This site on an excisionase family DNA-binding protein from Actinomycetes posed a problem of mixed chemistry. It was crowded with arginines, yet exposed greasy helical side chains among them, so a binder had to accommodate both charge and hydrophobic surface. The starting binder was a nanobody.

Target sequence: MSGGMHEKRLYRIEEAAQLLGMGRTKTFAELKEGRLRSVRIGRVRLIPAEYIDEFVELLKREADSDGG

Starting nanobody: EVQLVESGGGLVQAGDSLRLSCTASGRIGFDKAVAWFRQAPGKEREFVSVIDLFDDDTDYADSVRGRFSISADSAKNTVYLQMNSLKPEDTAVYYCAVIGIEDIEDAPSPSVYEHWGQGTQVTVSS

Backbone model:
Amino acid sequence: MSGGMHEKRLYRIEEAAQLLGMGRTKTFAELKEGRLRSVRIGRVRLIPAEYIDEFVELLKREADSDGG
Amino acid sequence: EVQLVESGGGLVQAGDSLRLSCTASGRIGFDKAVAWFRQAPGKEREFVSVIDLFDDDTDYADSVRGRFSISADSAKNTVYLQMNSLKPEDTAVYYCAVIGIEDIEDAPSPSVYEHWGQGTQVTVSS
């Protein structure tokens, strides 16, 4: 996803999954565990761009801690 | 693919209660929502109720709100529709259907559903 102030700020779950290179099952599992965070507008669950970034950082930290 | 079977319909009198079941052939994931629709003779299928299996949130058509209650038992792969204070205008074939929760805002639209069961007939006499 490109940076910039006019970029998409809220993503549908399937859009976030595609951006993250994850399948449906893994994406919903990460959402259920709260590792990939989301917000709701009415009944619709959306994923802010910032939460996608935070999830990637979480994964990077986990991968680095496996070095021991 | 998960297949759905509706059951529990019957002939009842106005004011009676009835509980419908929507049983799945396999596990319905928490990434799904299950909706009930109904179709009276000569009319189009209309939305009745939906349950979001991710957080068990529910919604209802205005015509049934306060009288009908939807719930899920994931251990039994079953979604229930408890119908109280039944009226003759509730007479219809009732269907259940599944969509992904990412499309929950479209749940009231029958056109987004690809698979329907045979339905279960509910007849409410006055």
């Amino acid at each position: 996803m490109s940076g910039g102030m006019h970029e998409k700020r809220l993503y549908r779950i399937e859009e976030a999954a595609q951006l993250l290179g994850m399948g449906r099952t893994k994406t919903f599992a990460e959402l259920k565990e709260g590792r990939l965070r989301s917000v709701r507008i009415g009944r619709v669950r959306l994923i802010p761009a910032e939460y996608i970034d935070e999830f990637v950082e979480l994964l990077k930290r986990e991968a680095d801690s496996d070095g021991g | 693919e998960v297949q759905l079977v509706e059951s529990g319909g019957g002939l009842v009198q106005a004011g009676d209660s009835l509980r419908l079941s929507c049983t799945a052939s396999g596990r319905i994931g928490f990434d799904k929502a299950v909706a009930w629709f109904r179709q009276a003779p000569g009319k189009e299928r209309e939305f009745v109720s939906v349950i979001d299996l991710f957080d068990d949130d529910t919604d209802y058509a205005d015509s049934v709100r306060g009288r009908f209650s939807i719930s899920a038992d994931s251990a039994k792969n079953t979604v229930y529709l408890q119908m109280n204070s039944l009226k003759p205008e509730d007479t219809a074939v009732y269907y259940c259907a599944v969509i992904g929760i990412e499309d929950i805002e479209d749940a009231p639209s029958p056109s987004v559903y690809e698979h329907w069961g045979q339905g279960t007939q509910v007849t409410v006499s006055s």

All structures and outcomes here were computed, not measured. Numbering runs sequentially along each chain rather than by an antibody scheme, and every swap was made in the binder.

## Round 1: CDR1 and CDR3

The predicted outcome of Phe30Ala/Gly100Trp/Asp103Gln was a loss of binding, with no reliable pose. Phe30 had rested on the target's Phe28, Ala29 and Lys32, while Asp103 had paired with target Arg12. Losing the ring or the charge could have hurt, as could putting tryptophan where glycine had only grazed target Arg24.

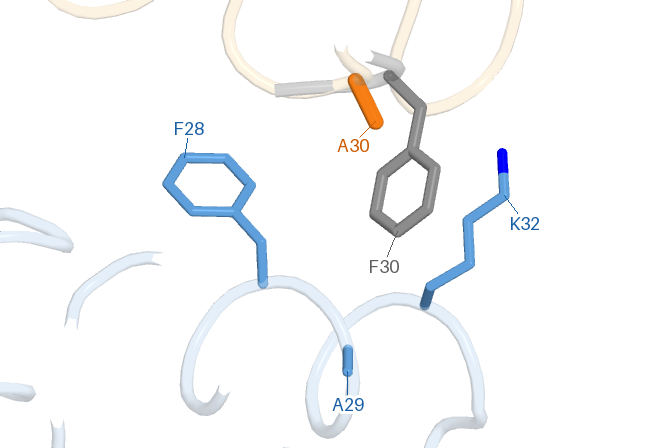
Phe30Ala beside target Phe28, Ala29 and Lys32, with the old side chain gray, the new one orange and target residues blue. Dashes in these pictures mark polar contacts in a single prediction; the description keeps to bonds found in a majority of the models.

## Round 2: Aromatic side chains

With Phe54Trp/Thr58Trp/Gly100Tyr built in, the target was expected to find the binder a far looser partner. Phe54 had lain against target Phe28, Leu31, Lys32 and Arg45, while the other two positions hardly reached the target. The larger rings may have crowded the interface, but no dependable pose emerged to confirm it.

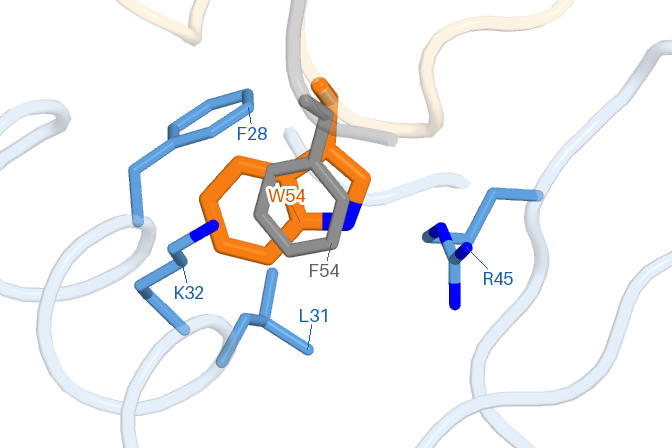
Phe54Trp near target Phe28, Leu31, Lys32 and Arg45.

## Round 3: Positions 52 and 100

Relative to the starting design, Asp52Asn/Gly100Arg made the predicted interaction stronger. Position 52 had no lasting target contact before or after. Arg100 lay against target Arg24, bringing like charges together. Arginines can stack, and nearby binder acids may have softened the repulsion, but the contacts did not clearly explain the gain. Both swaps were carried forward.

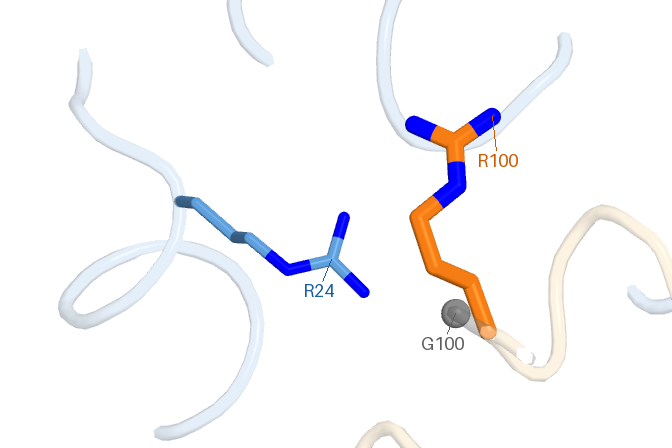
Gly100Arg beside target Arg24.

## Round 4: All three loops

Phe30Met/Asp57Pro/Ile101Leu came out as sharply affinity-lowering in the prediction, and could not be placed reliably. Phe30 and Ile101 had both leaned on target Phe28, and Asp57 had formed salt bridges with target Arg40 and Arg43. Proline removed that charge and constrained the backbone, while the other swaps reshaped the hydrophobic contact.

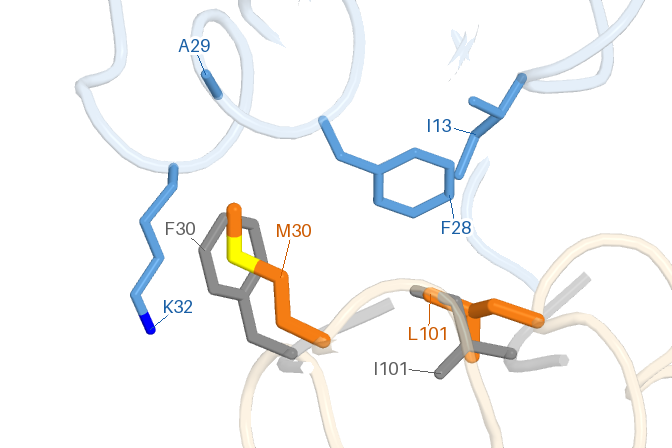
Phe30Met and Ile101Leu near target Ile13, Phe28, Ala29 and Lys32.

## Round 5: Positions 55 and 59

The binder with Asp55Leu/Asp59Thr was predicted to fall far short of the best design so far. Asp55 had paired with target Arg40 and Arg45, and Asp59 with target Arg43. Neutral side chains cannot make those salt bridges, a likely reason that no convincing pose remained.

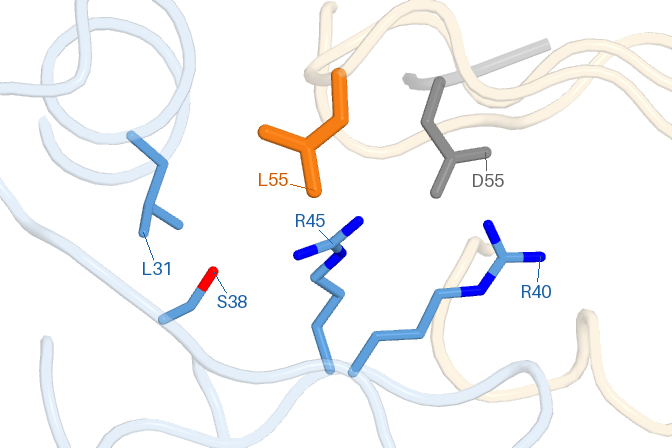
Asp55Leu near target Leu31, Ser38, Arg40 and Arg45.

## Round 6: Positions 55 and 57

The computed result of Asp55Glu/Asp57Arg was a large loss of binding, with the pose uncertain. Glutamate kept the charge at 55 but lengthened its reach. Arginine at 57 put a positive charge where an acid had met target Arg40 and Arg43, making repulsion a plausible cause.

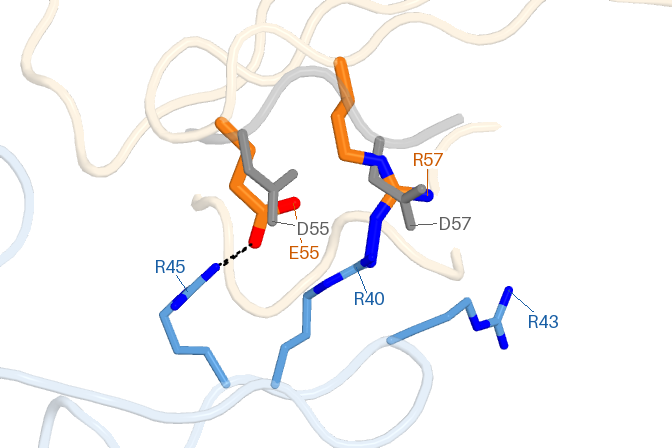
Asp55Glu and Asp57Arg near target Arg40, Arg43 and Arg45.

## Round 7: Positions 50, 54 and 109

Given Val50Leu/Phe54Leu/Ser109Asp, the binder was predicted to be a tighter partner. Leu54 gave up the contact with target Phe28 but still sat against Leu31, Lys32 and Arg45, keeping the backbone hydrogen bond to Lys32. Positions 50 and 109 made no steady target contact.

Elsewhere, binder Glu105 gained a backbone hydrogen bond to target Arg43, and Ala107 settled against that arginine as Asp59 lost its packing there. Binder Glu102 now packed against target Glu14 without the earlier close approach of charges. CDR3 may have seated better, though no single swap could be credited. All three were kept.

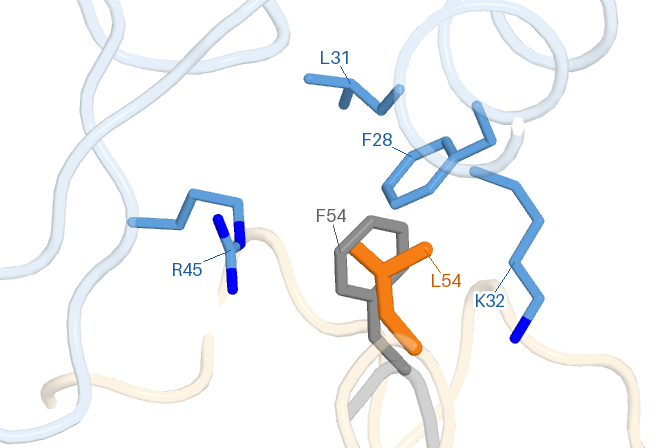
Phe54Leu near target Phe28, Leu31, Lys32 and Arg45.

## Round 8: Positions 31 and 102

Against the new best design so far, Asp31Gly/Glu102Asp made the modelled interaction much weaker and left no trustworthy pose. Both original acids had paired with target Arg24 and touched target Phe28. Glycine removed one side chain, and the shorter aspartate may not have reached as far as the other.

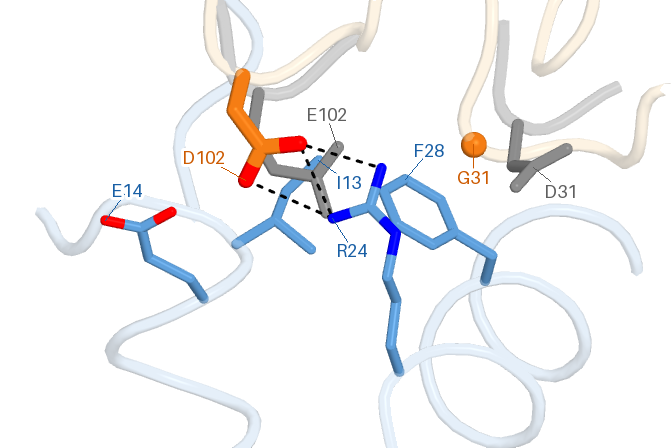
Glu102Asp and Asp31Gly near target Ile13, Glu14, Arg24 and Phe28.

## Round 9: Positions 54 and 59

Leu54Met/Asp59Thr was predicted to lower affinity greatly, and its placement was unresolved. Methionine preserved the hydrophobic character facing target Leu31, though with more flexibility. Threonine removed the charge that had met target Arg43, as in round 5, but was never tested alone.

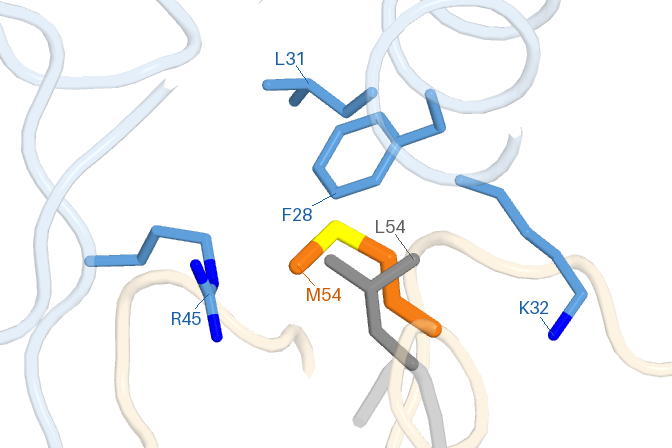
Leu54Met near target Phe28, Leu31, Lys32 and Arg45.

## Round 10: CDR2 and CDR3

The binder carrying Leu54Glu/Asp57Gly/Arg100Thr badly underperformed the best design so far in the prediction, with no settled pose. Glutamate might seem suited to target Lys32 and Arg45, but it also put charge beside Leu31. Meanwhile, glycine gave up the salt bridge to target Arg40 and threonine replaced the arginine near target Arg24, so blame could not be divided.

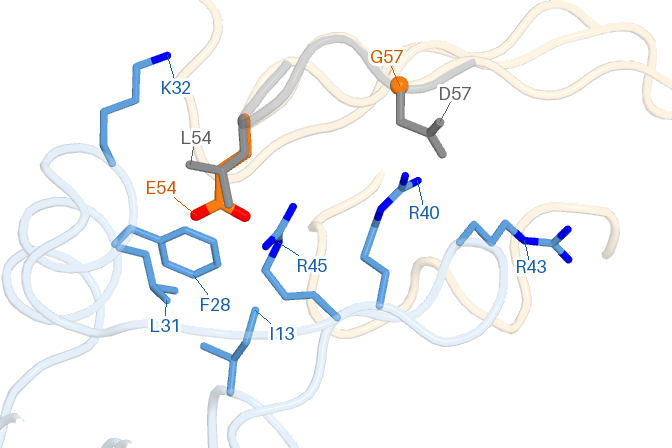
Leu54Glu and Asp57Gly, laid onto the earlier design's pose, near target Leu31, Lys32, Arg40 and Arg45.

## Round 11: Positions 30 and 55

For Phe30Leu/Asp55Glu, the expected outcome was a steep drop in binding, again without a reliable pose. Both swaps were conservative, suggesting that shape mattered: a flat ring against target Phe28, a short acid at target Arg40 and Arg45, or both.

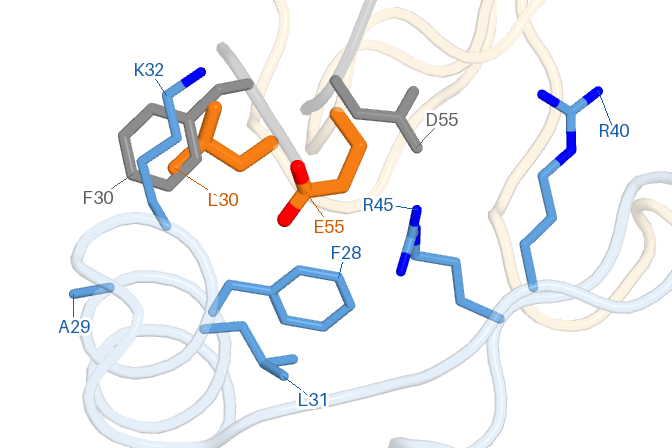
Phe30Leu and Asp55Glu near target Phe28, Ala29, Lys32, Arg40 and Arg45.

## Round 12: Positions 53, 102 and 108

Leu53Tyr/Glu102Thr/Pro108Arg gave the target a much looser predicted partner. Tyr53 added a backbone hydrogen bond to target Lys32, while Arg108 made no steady contact. Thr102 hydrogen-bonded to target Glu14 but lost the Arg24 salt bridge and the Phe28 contact. Binder Phe30 also left target Phe28 and Ala29, and Asp31 lost its backbone bond to Arg24, suggesting that the disturbance spread to CDR1.

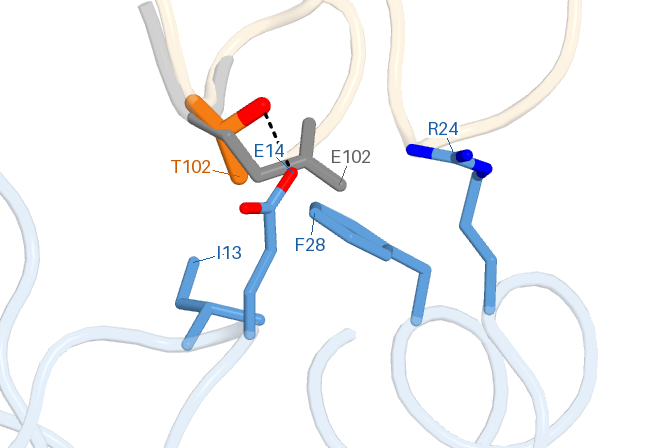
Glu102Thr near target Ile13, Glu14, Arg24 and Phe28.

## Round 13: Positions 53, 59 and 105

Compared with the best design so far, Leu53Phe/Asp59Trp/Glu105Tyr greatly weakened the computed interaction. Leu53 had only brushed the target, but Asp59 had paired with target Arg43, and Glu105 with target Arg12 while resting on Val44. No credible pose emerged, so the rings apparently could not stand in for the acids.

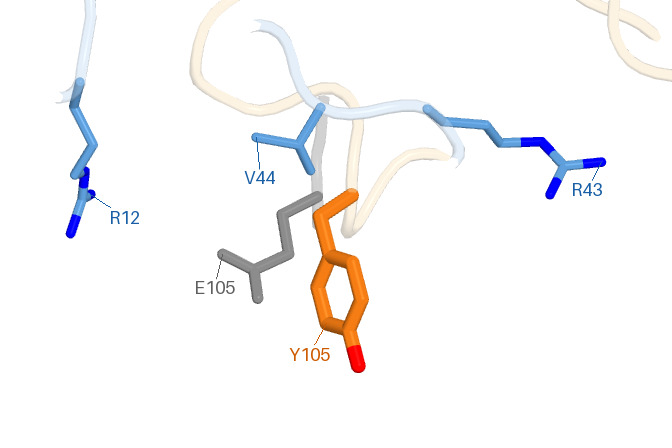
Glu105Tyr near target Arg12, Arg43 and Val44.

## Round 14: Positions 55, 104 and 108

Asp55Asn/Ile104Val/Pro108Tyr was modelled as strongly affinity-lowering. Asn55 still touched target Arg45 but lost the salt bridges to it and Arg40. Val104 kept its contacts with target Arg43 and Val44, and Tyr108 lay on Arg43 as binder Ala107 left it. Binder Asp57 picked up target Arg45 and Thr58 made a backbone bond to Arg40, but Leu54 slipped off Arg45. Asparagine closely matches aspartate in shape, so the missing charge was a leading suspect.

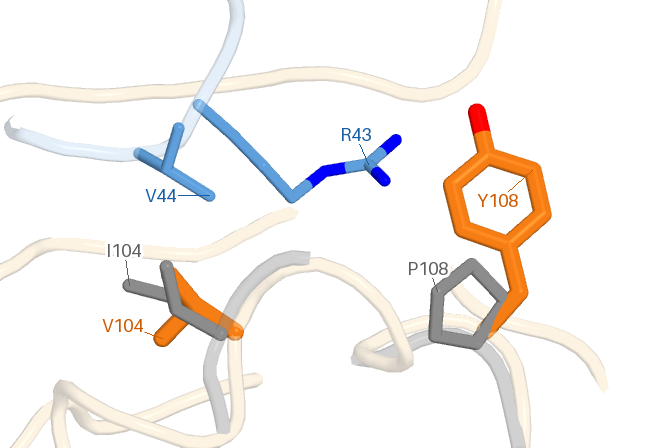
Ile104Val and Pro108Tyr beside target Arg43 and Val44.

## Round 15: Positions 102 and 105

The binder with Glu102Gln/Glu105Arg was expected to trail the best design so far by a wide margin. Gln102 hydrogen-bonded to target Glu14 and Arg24, but lost the salt bridge and the Phe28 contact. Arg105 stayed on target Val44 while losing the links to Arg12 and Arg43. CDR1 shed the same contacts as in round 12, hinting that Glu102 had helped hold it in place.

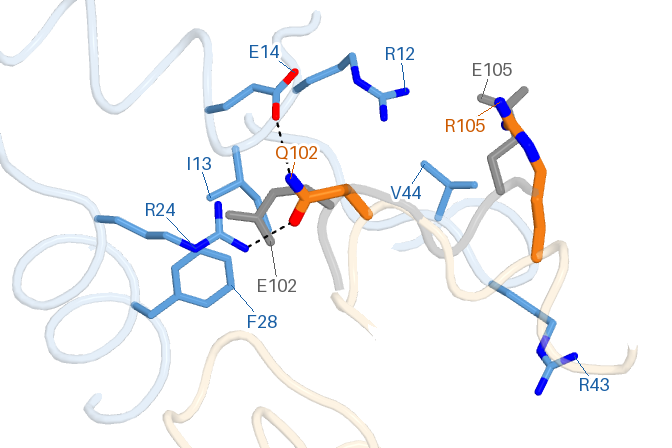
Glu102Gln and Glu105Arg near target Arg12, Glu14, Arg24, Arg43 and Val44.

## Round 16: Positions 31 and 104

Asp31Ile/Ile104Trp led to a large predicted loss of binding and no dependable pose. Isoleucine could not replace the salt bridge from Asp31 to target Arg24, and tryptophan may have been too bulky where Ile104 had fitted against target Arg43 and Val44.

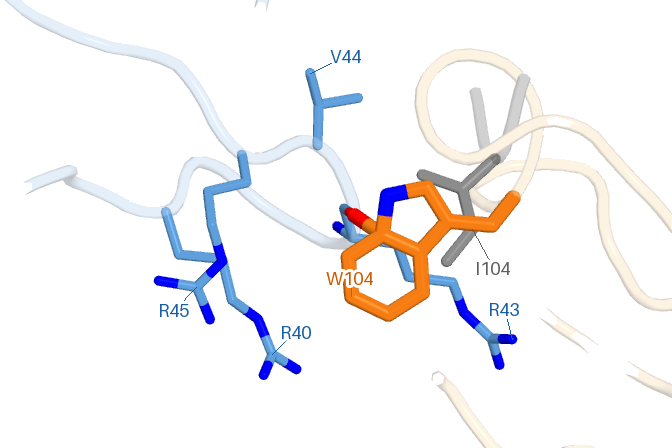
Ile104Trp near target Arg40, Arg43, Val44 and Arg45.

## Round 17: Positions 55, 57 and 108

With Asp55Tyr/Asp57Asn/Pro108Ile, the target was predicted to meet a far looser partner, whose position was uncertain. Pro108 had scarcely touched the target, so the likelier cause was neutralizing both acids that faced target Arg40.

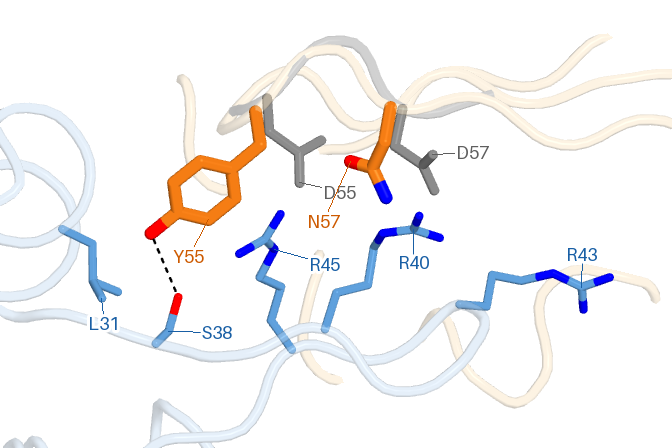
Asp55Tyr and Asp57Asn near target Arg40, Arg43 and Arg45.

## The resulting design

The overall best came from round 7 and carried Val50Leu/Asp52Asn/Phe54Leu/Gly100Arg/Ser109Asp. Its predicted binding was far better than the start's, with moderate confidence in the interface.

Final nanobody: EVQLVESGGGLVQAGDSLRLSCTASGRIGFDKAVAWFRQAPGKEREFVSLINLLDDDTDYADSVRGRFSISADSAKNTVYLQMNSLKPEDTAVYYCAVIRIEDIEDAPDPSVYEHWGQGTQVTVSS

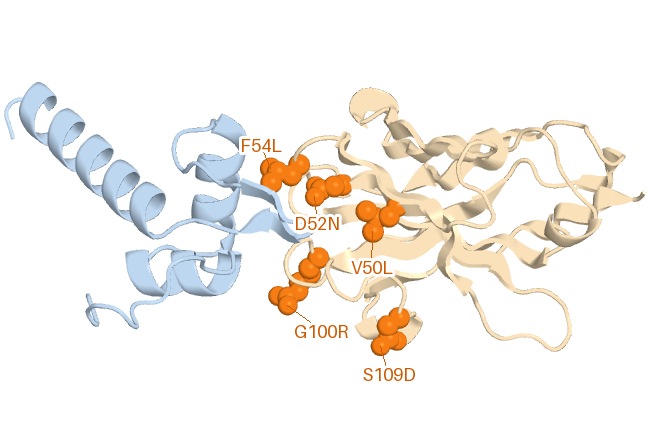
The final complex, with the target pale blue, the binder pale orange and side chains that differ from the start as orange spheres.

## What this target wanted

The predictions favored binder acids facing the target's arginines: Asp31 and Glu102 at Arg24, Asp55 at Arg40 and Arg45, Asp57 at Arg40, Asp59 at Arg43, and Glu105 at Arg12. They also favored hydrophobic binder side chains between them: Phe30 and Ile101 on target Phe28, Leu54 on Leu31 and Lys32, and Ile104 on Arg43 and Val44. Binder Arg100 was tolerated beside target Arg24 despite its charge.

They disfavored variants that neutralized, reversed or resized those acids, replaced the ring at 30, or put tryptophan at 54 or 104. Because swaps always came in groups, these were patterns rather than single-residue verdicts. Both predicted gains left the interface acids in place and changed residues around them.